Swapping residues in an antibody Fv against a YjbQ family protein

Target, a YjbQ family protein from Thermoprotei: MPNVLEIPMKGEYDVYDITHEISKYAKENNVQNGIIIVYSKDPLVRFITIEYDADLLLDFKKLLSEIAGDNRFLKASILSPSITIPVINGRLELGSFQQIVVLDLNEREGTRKICFLAVEY

Starting Fv: VH: QVHLQQSGAELMKPGASVKISCKATGYSLNFRYLEWVKQRPGHGLEWLGEIYPYNGKTHYNEKFKGKATFTTDTSSNTAYMQLSSLTSEDSAVYYCSRTGDGGAMDYWGQGTSVTVSS VL: DIVMTQATPSIPVTPGESVSISCRSNKSLVQDGGVSYLYWFLQRPGQSPRLLIFRVSHRYSGVPDRFSGSGSGTAFTLRISRVEAADVGIYFCLQISDDPYTFGAGTKLELK

The two are predicted to dock like this:
């Protein structure tokens, strides 16, 4: 698993469950105990920790519109451009029913770059 | 939309090598893991390994290391698998499959039949 | 290697019946987050495998709601309600929780 993953996304609140790719990154880089930082330089690509469930994700999108209206950059500003995941004994320290989800706030479909960094003890 | 088109059936002699193609349309091959899977009657499905075409990184099932070699040509959006030193045990249908979100093998090629004659 | 066992090689069915197909692993498939990377596929005669269920219980797009998955840990079930003639074929489970990825041997669903 490379330190940069490019994923095709449709824009307009598209979502991608990236949890499996993060797990592959940790395994392939032999990260046993440490942290993985996942981030994007795209100002409209964001990360959330949520169950990858269609109804919950739809409700999340509605919540964003209630808080920030129609402004994509305002929506982006209240979400994280990065996420940090602890790794213990080779496994991601995620809570029950939690996935790491990429949210695409871009208007048009395109390729989004997701970067990975590992810090080991 | 997303489609994986594999090359046609191959009739091969023992000891030869064969190269199977898998052409992707509807997405860029660079951006997803591509899996290779072997199917023999009576032996089910076996995962051969995967490639991430963006950086060419491969991961082989240890059972098939040295038998299968994965490559890509990103300019033609096509992946390849080469099988070397063919024996009758290599007679099978071979599939390519894309890995989507959550690790799902969501799109499969139509399969390529390889027959190794004696 | 994680061994995936589908103990029943063939299940004869009558259209309209419900059927369950079992898959067991010799090691837990659970990852942190409580998620098992367990998948179900259907291969109809002469066709490539088709994804039905991802991560134990989630139906893939376009899969009828009469297909459902359940289980956790080492034991998993695919349930098909109101079986149709188009449902005949071989059903495989797949795990990708650990390398190498491994399939069950398959369970053939056939009409009586």
């Amino acid at each position: 698993m490379p330190n940069v993953l490019e994923i095709p996304m449709k824009g307009e609140y598209d979502v991608y469950d990236i949890t499996h790719e993060i797990s592959k990154y940790a395994k392939e880089n032999n990260v046993q105990n440490g942290i993985i930082i996942v981030y994007s330089k795209d100002p409209l690509v964001r990360f959330i920790t949520i169950e990858y469930d269609a109804d919950l994700l739809l409700d999340f999108k509605k919540l964003l519109s209630e808080i920030a209206g129609d402004n994509r950059f305002l929506k982006a500003s209240i979400l994280s451009p990065s996420i940090t995941i602890p790794v213990i004994n080779g496994r991601l320290e995620l809570g029950s029913f939690q996935q790491i989800v990429v949210l695409d706030l871009n208007e048009r479909e395109g390729t989004r770059k997701i970067c990975f960094l590992a810090v080991e003890y | 939309q997303v489609h994986l088109q594999q090359s046609g059936a191959e009739l091969m002699k023992p000891g030869a090598s064969v190269k199977i193609s898998c052409k992707a349309t509807g997405y860029s091959l660079n951006f997803r893991y591509l899996e290779w899977v072997k199917q023999r009657p009576g032996h089910g499905l076996e995962w051969l390994g995967e490639i991430y075409p963006y950086n060419g990184k491969t991961h082989y099932n240890e059972k098939f290391k040295g038998k299968a070699t994965f490559t890509t040509d990103t300019s033609s959006n096509t992946a390849y698998m080469q099988l070397s030193s063919l024996t009758s045990e290599d007679s099978a249908v071979y599939y390519c499959s894309r890995t989507g979100d959550g690790g799902a093998m969501d799109y499969w090629g139509q399969g390529t039949s390889v027959t190794v004659s004696s | 290697d994680i061994v995936m066992t589908q103990a029943t090689p063939s299940i004869p069915v009558t259209p309209g019946e419900s059927v369950s197909i079992s898959c067991r692993s010799n090691k837990s498939l659970v990852q942190d987050g409580g998620v098992s990377y367990l998948y179900w596929f259907l291969q109809r005669p002469g066709q490539s495998p088709r994804l039905l269920i991802f991560r134990v219980s989630h139906r893939y797009s376009g899969v009828p709601d009469r297909f459902s998955g359940s289980g956790s840990g080492t034991a998993f079930t695919l349930r098909i309600s109101r079986v149709e003639a188009a449902d005949v074929g071989i059903y495989f489970c797949l795990q990708i929780s650990d390398d190498p990825y491994t399939f069950g041997a398959g369970t053939k669903l056939e009409l009586k």

Residues are numbered sequentially along each chain. Antibody residues and swaps carry VH or VL, and unlabelled residues belong to the target.

The site spanned a helix bearing H20, K24 and E28, strands bearing E6, P8, Y16 and D17, and loops around Y52 and F97. Nothing was measured in a laboratory: both the structures and the effect of each swap came from computation. Each mutant was built on and compared with the reference, the best design up to that point.

The first mutant was VH Y54R/D101P. The tyrosine had rested against E6, while the aspartate had touched Y16 and hydrogen-bonded to target Y52. The mutant's predicted affinity was higher, and it became the reference. The arginine formed a salt bridge with E6, and the proline lay against both target tyrosines. Charge pairing and a nonpolar ring between aromatics were both plausible gains, but their shares could not be separated.

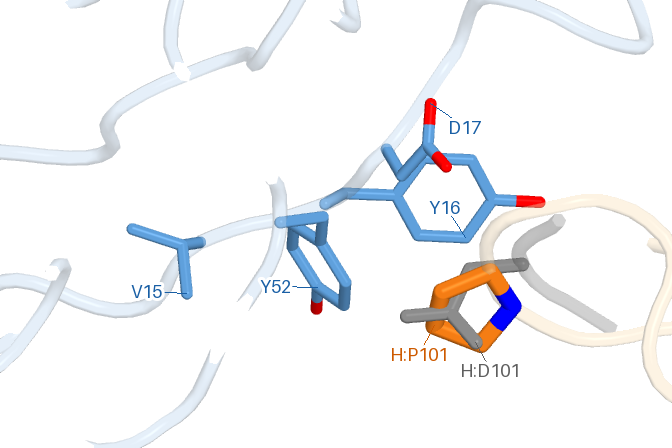
VH D101P beside target Y16, D17 and Y52, with the old side chain gray, the new one orange and target residues blue. Throughout, dashed lines are the polar contacts of just the one model drawn; the text counts only contacts that most of the models share.

VH R32P replaced a CDR-H1 arginine that had leaned on P8 and Y16. Following this swap, the complex showed improved binding in the model, and the proline was kept. It only grazed Y16, but neighbouring VH F31 gained contact with I7 and Y16. A compact, rigid residue probably helped the loop settle against the target.

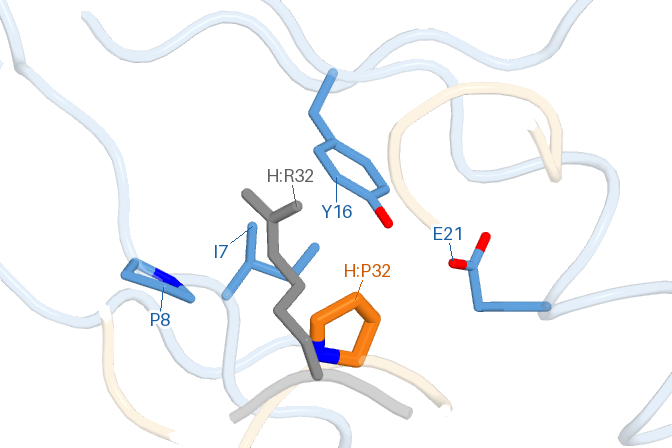
VH R32P with target I7, P8, Y16 and E21.

VL I96G removed a CDR-L3 side chain that had brushed H20. This left the predicted hold on the target looser, and the isoleucine stayed. Glycine made no lasting contact. Even a light touch may have mattered, or glycine may have made the loop too flexible.

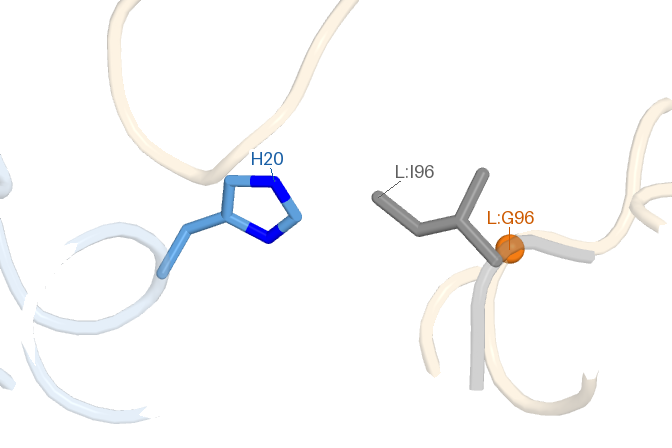
VL I96G with target H20.

In VH F31L/P32L/P101L, the phenylalanine had covered E6, I7, P8 and Y16, the first proline had grazed Y16, and the second had met Y16 and target Y52. Of the two designs, the reference was by far the better predicted binder. The mutant could not be placed reliably on the target. Leucine preserved hydrophobicity, so the lost ring shapes and backbone restraint were likelier causes.

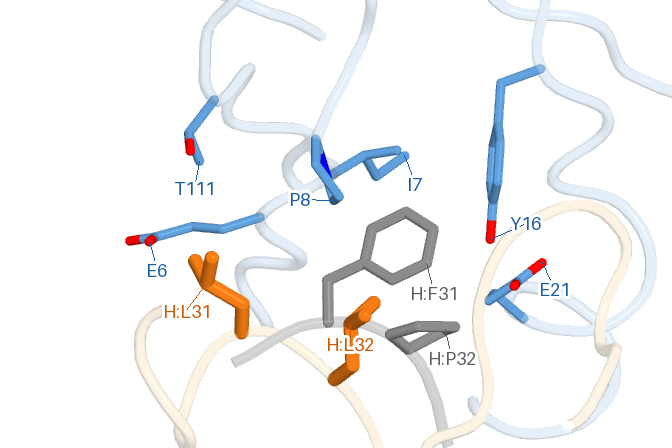
VH F31L/P32L with target E6, I7, P8 and Y16.

VH G100Y came with VL G33E/R55F. The VH glycine had sat lightly by Y16 and E21, the VL glycine had made a backbone hydrogen bond with F97, and the arginine had hydrogen-bonded to Q99 and the target Y52 backbone. Here the swaps lowered computed binding sharply. No trustworthy complex emerged. Crowding at either glycine, or phenylalanine's inability to hydrogen-bond, could have been responsible.

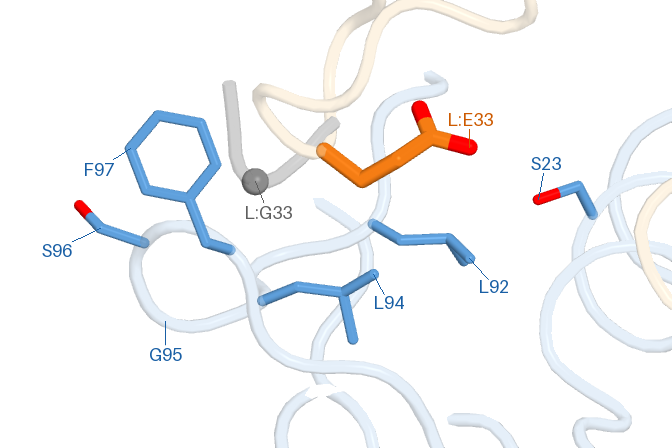
VL G33E overlaid on the reference pose, near target L92, S96 and F97.

VL H58R changed a histidine that had touched and hydrogen-bonded to E51 and D53. The mutant's affinity appeared lower in the prediction, and it was set aside. Yet the arginine formed salt bridges with both acids, so the contacts did not readily explain the loss. Exposed ion pairs often repay little of the cost of shedding water and fixing a long side chain.

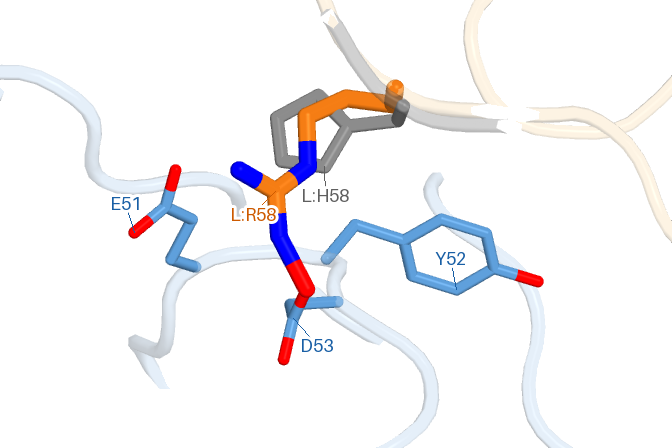
VL H58R with target E51, Y52 and D53.

VL S97T altered a serine with no persistent target contact. Afterwards the complex showed essentially unchanged predicted binding, and the reference stood. Threonine likewise stayed clear of the target. Elsewhere, VH Y33 gained a hydrogen bond to E28 and VL D32 lost its salt bridge to R91, changes that were perhaps minor or offsetting.

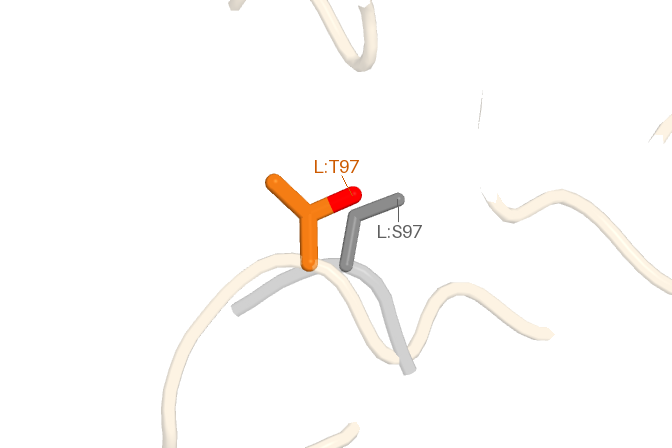
VL S97T, with no target residue near enough to draw.

In VH P32Y/Y33T/G102R, the proline had skimmed Y16, the tyrosine had rested on K24, and the glycine had bonded backbone to backbone with D17. The swaps left the modelled hold much looser, with no dependable binding geometry. Arginine might have been expected to suit D17, but a close backbone approach may leave no room for it. Either CDR-H1 swap could also have been at fault.

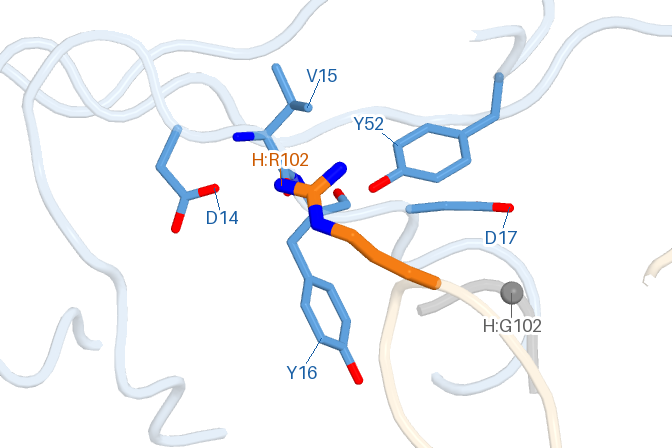
VH G102R overlaid on the reference pose, near target Y16, D17 and Y52.

VH E50D/R54G/G100Q changed a glutamate paired with K24, an arginine engaging V4 and E6, and the glycine by Y16 and E21. Between reference and mutant, the prediction strongly preferred the reference. The mutant's position on the target was uncertain. Shortening one salt-bridge partner, removing another and enlarging the glycine were all possible causes.

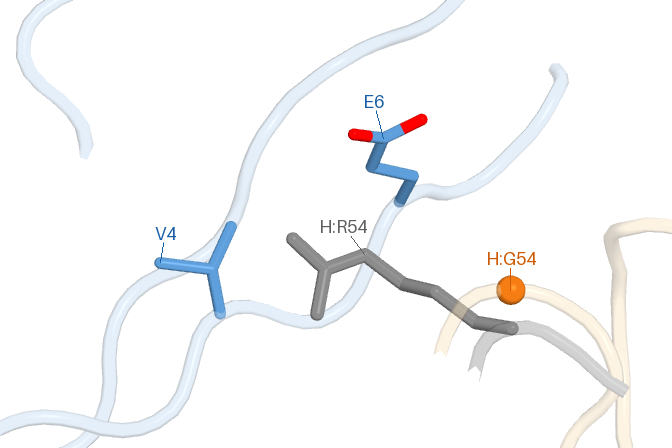
VH R54G with target V4 and E6.

VH Y33F was combined with VL Y101A. The first tyrosine had lain against K24, and the second had lightly touched H20 and K24. Here the pair lowered predicted binding and was dropped. Phenylalanine kept K24 and reached M1, but alanine made no steady contact, and VH K57 lost its salt bridge to E28. Thinner coverage of the helix may have been the cost.

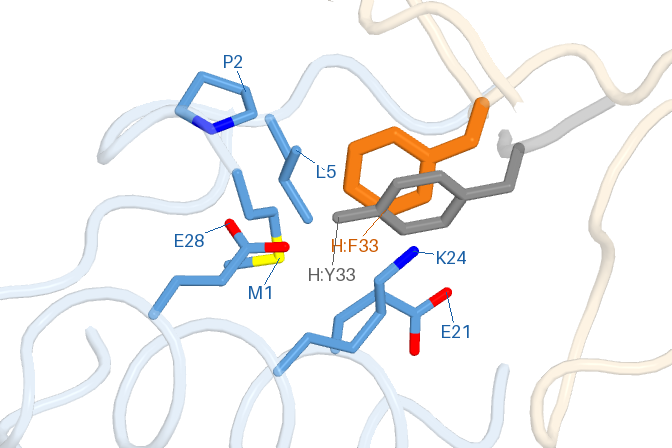
VH Y33F with target M1, K24 and E28.

In VH Y33M/K57A/T99S, the tyrosine had contacted K24, the lysine had paired with E28, and the threonine had brushed Y16 and H20. Computed affinity seemed about the same, so the reference was retained. Methionine still lay against K24, serine grazed Y16, and alanine gave up E28. Neither the aromatic ring nor that salt bridge appeared essential, although a new hydrogen bond from VH N30 to E6 may have compensated.

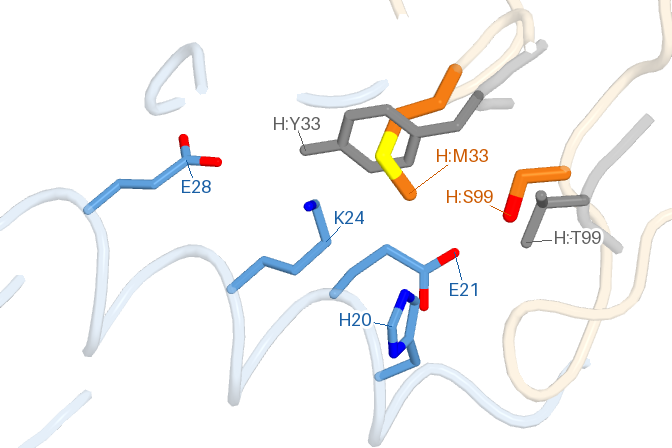
VH Y33M/T99S with target H20, E21, K24 and E28.

VH T99E came with VL R55Y/D99E. The threonine had been marginally in contact with Y16 and H20, the arginine had bonded to Q99 and the target Y52 backbone, and the aspartate had lacked a steady partner. Following these swaps, modelled binding improved, and all three were carried forward. VH E99 formed a salt bridge with K24, while VL Y55 hydrogen-bonded to D17 and lay against Q99. VL E99 still had no partner. The new bonds were the likely contributors, and the one to D17 was unavailable to the phenylalanine tried earlier.

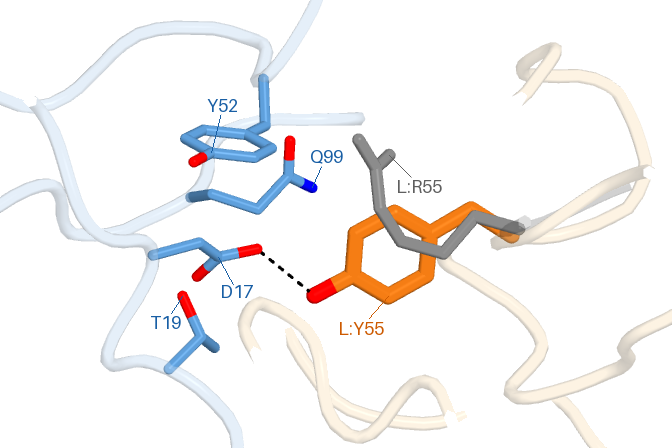
VL R55Y with target D17, T19, Y52 and Q99.

VH L29A/N30R was joined by VL G34D. Neither VH residue had held a steady contact, and the glycine had just reached F97. The swaps left the predicted hold tighter, and this mutant became the reference. VH R30 formed a second salt bridge to E6, and VL D34 hydrogen-bonded to S96. Alanine made no contact, but nearby VH Y27 now lay along P8, M9 and K10. A shift of CDR-H1 may thus have added to the polar gains, though no swap was tested alone.

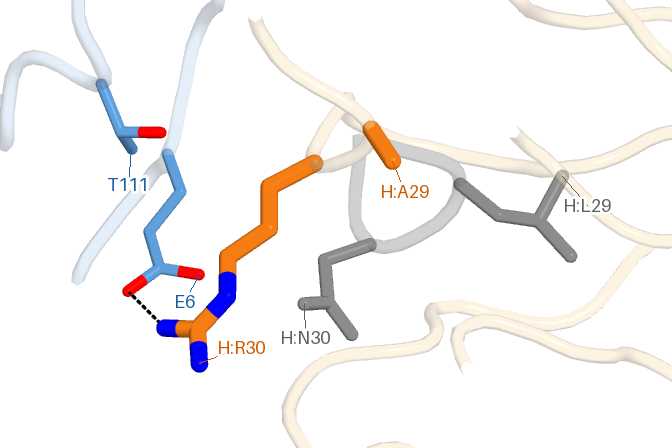
VH N30R/L29A with target E6 and T111.

VH G100L and VL D98E changed the glycine by Y16 and E21 and an aspartate that had grazed K27. Of the two designs, the reference was expected to bind far better. Neither new residue made a stable contact, and CDR-H1 lost interactions with P8, M9 and T111. The leucine may have pushed the heavy chain out of position, although the glutamate could not be cleared.

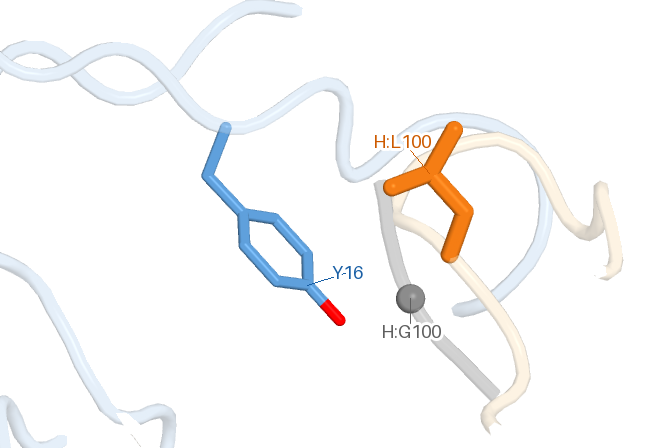
VH G100L with target Y16.

VH G100Y returned with VL V35S/I96Y. The glycine had bordered Y16 and E21, the valine had rested on F97, and the isoleucine had met H20 through both side chain and backbone. Here the swaps greatly lowered predicted binding. VH Y100 only brushed D14, VL S35 traded F97 for a hydrogen bond to Q99, and VL Y96 kept the H20 contacts. CDR-H1 lost bonds to E6 and T111. Every mutant that enlarged VH G100 had fared badly, which suggested a lack of space, though each carried other swaps.

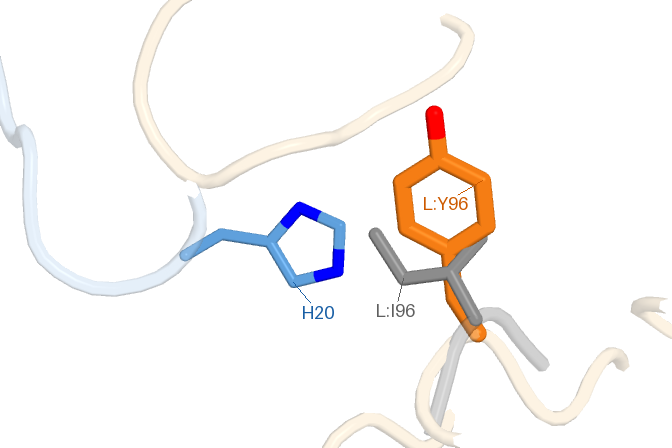
VL I96Y with target H20.

VL S97P replaced a serine whose backbone by now hydrogen-bonded to K27. The mutant's computed affinity came out far lower, and it was not kept. The K27 bond survived, but adjacent VL I96 lost both its packing and its backbone bond with H20. Since threonine had been tolerated here, proline probably acted by distorting the loop.

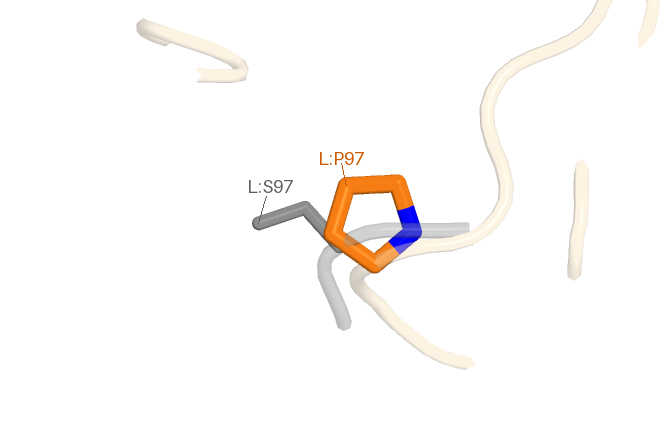
VL S97P, with no target residue close enough to be shown.

The best design overall carried VH L29A/N30R/R32P/Y54R/T99E/D101P and VL G34D/R55Y/D99E. It was predicted to bind far better than the starting Fv, with a confidently modelled interface.

Final Fv: VH: QVHLQQSGAELMKPGASVKISCKATGYSARFPYLEWVKQRPGHGLEWLGEIYPRNGKTHYNEKFKGKATFTTDTSSNTAYMQLSSLTSEDSAVYYCSREGPGGAMDYWGQGTSVTVSS VL: DIVMTQATPSIPVTPGESVSISCRSNKSLVQDGDVSYLYWFLQRPGQSPRLLIFYVSHRYSGVPDRFSGSGSGTAFTLRISRVEAADVGIYFCLQISDEPYTFGAGTKLELK

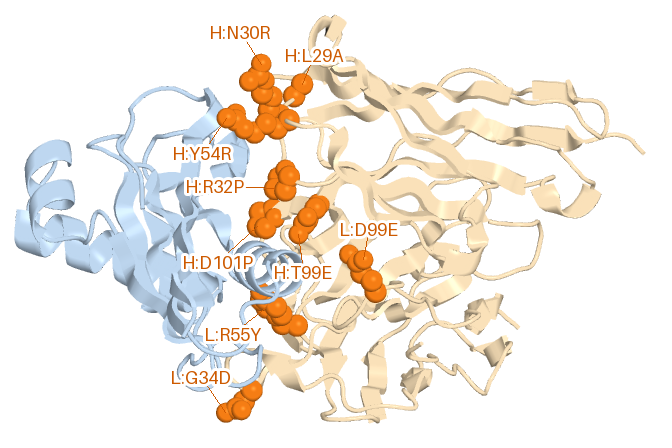
The whole final complex, with the target pale blue, the Fv pale orange and side chains that differ from the start as orange spheres.

For this target, the predictions favored arginines at VH 30 and 54 facing E6, and glutamates at VH 50 and 99 facing K24. They favored rings against the nonpolar surfaces: VH Y27 and VH F31 at P8, VH P32 near I7, and VH P101 against Y16 and target Y52. In the light chain, they favored a hydrogen-bonding tyrosine at VL 55 for D17, histidine at VL 58 for E51 and D53, aspartate at VL 34 for S96, and a substantial side chain at VL 96 against H20. Support was most direct for VH P32, VL H58 and VL I96, which were each tested by single swaps.

The predictions argued against proline at VL 97, glycine at VL 96 and arginine at VL 58. On evidence from combined swaps only, they also argued against enlarging VH G100, VH G102 or VL G33. An added salt bridge was not enough in itself, and the favored designs paired charges while preserving the close fit of the loops.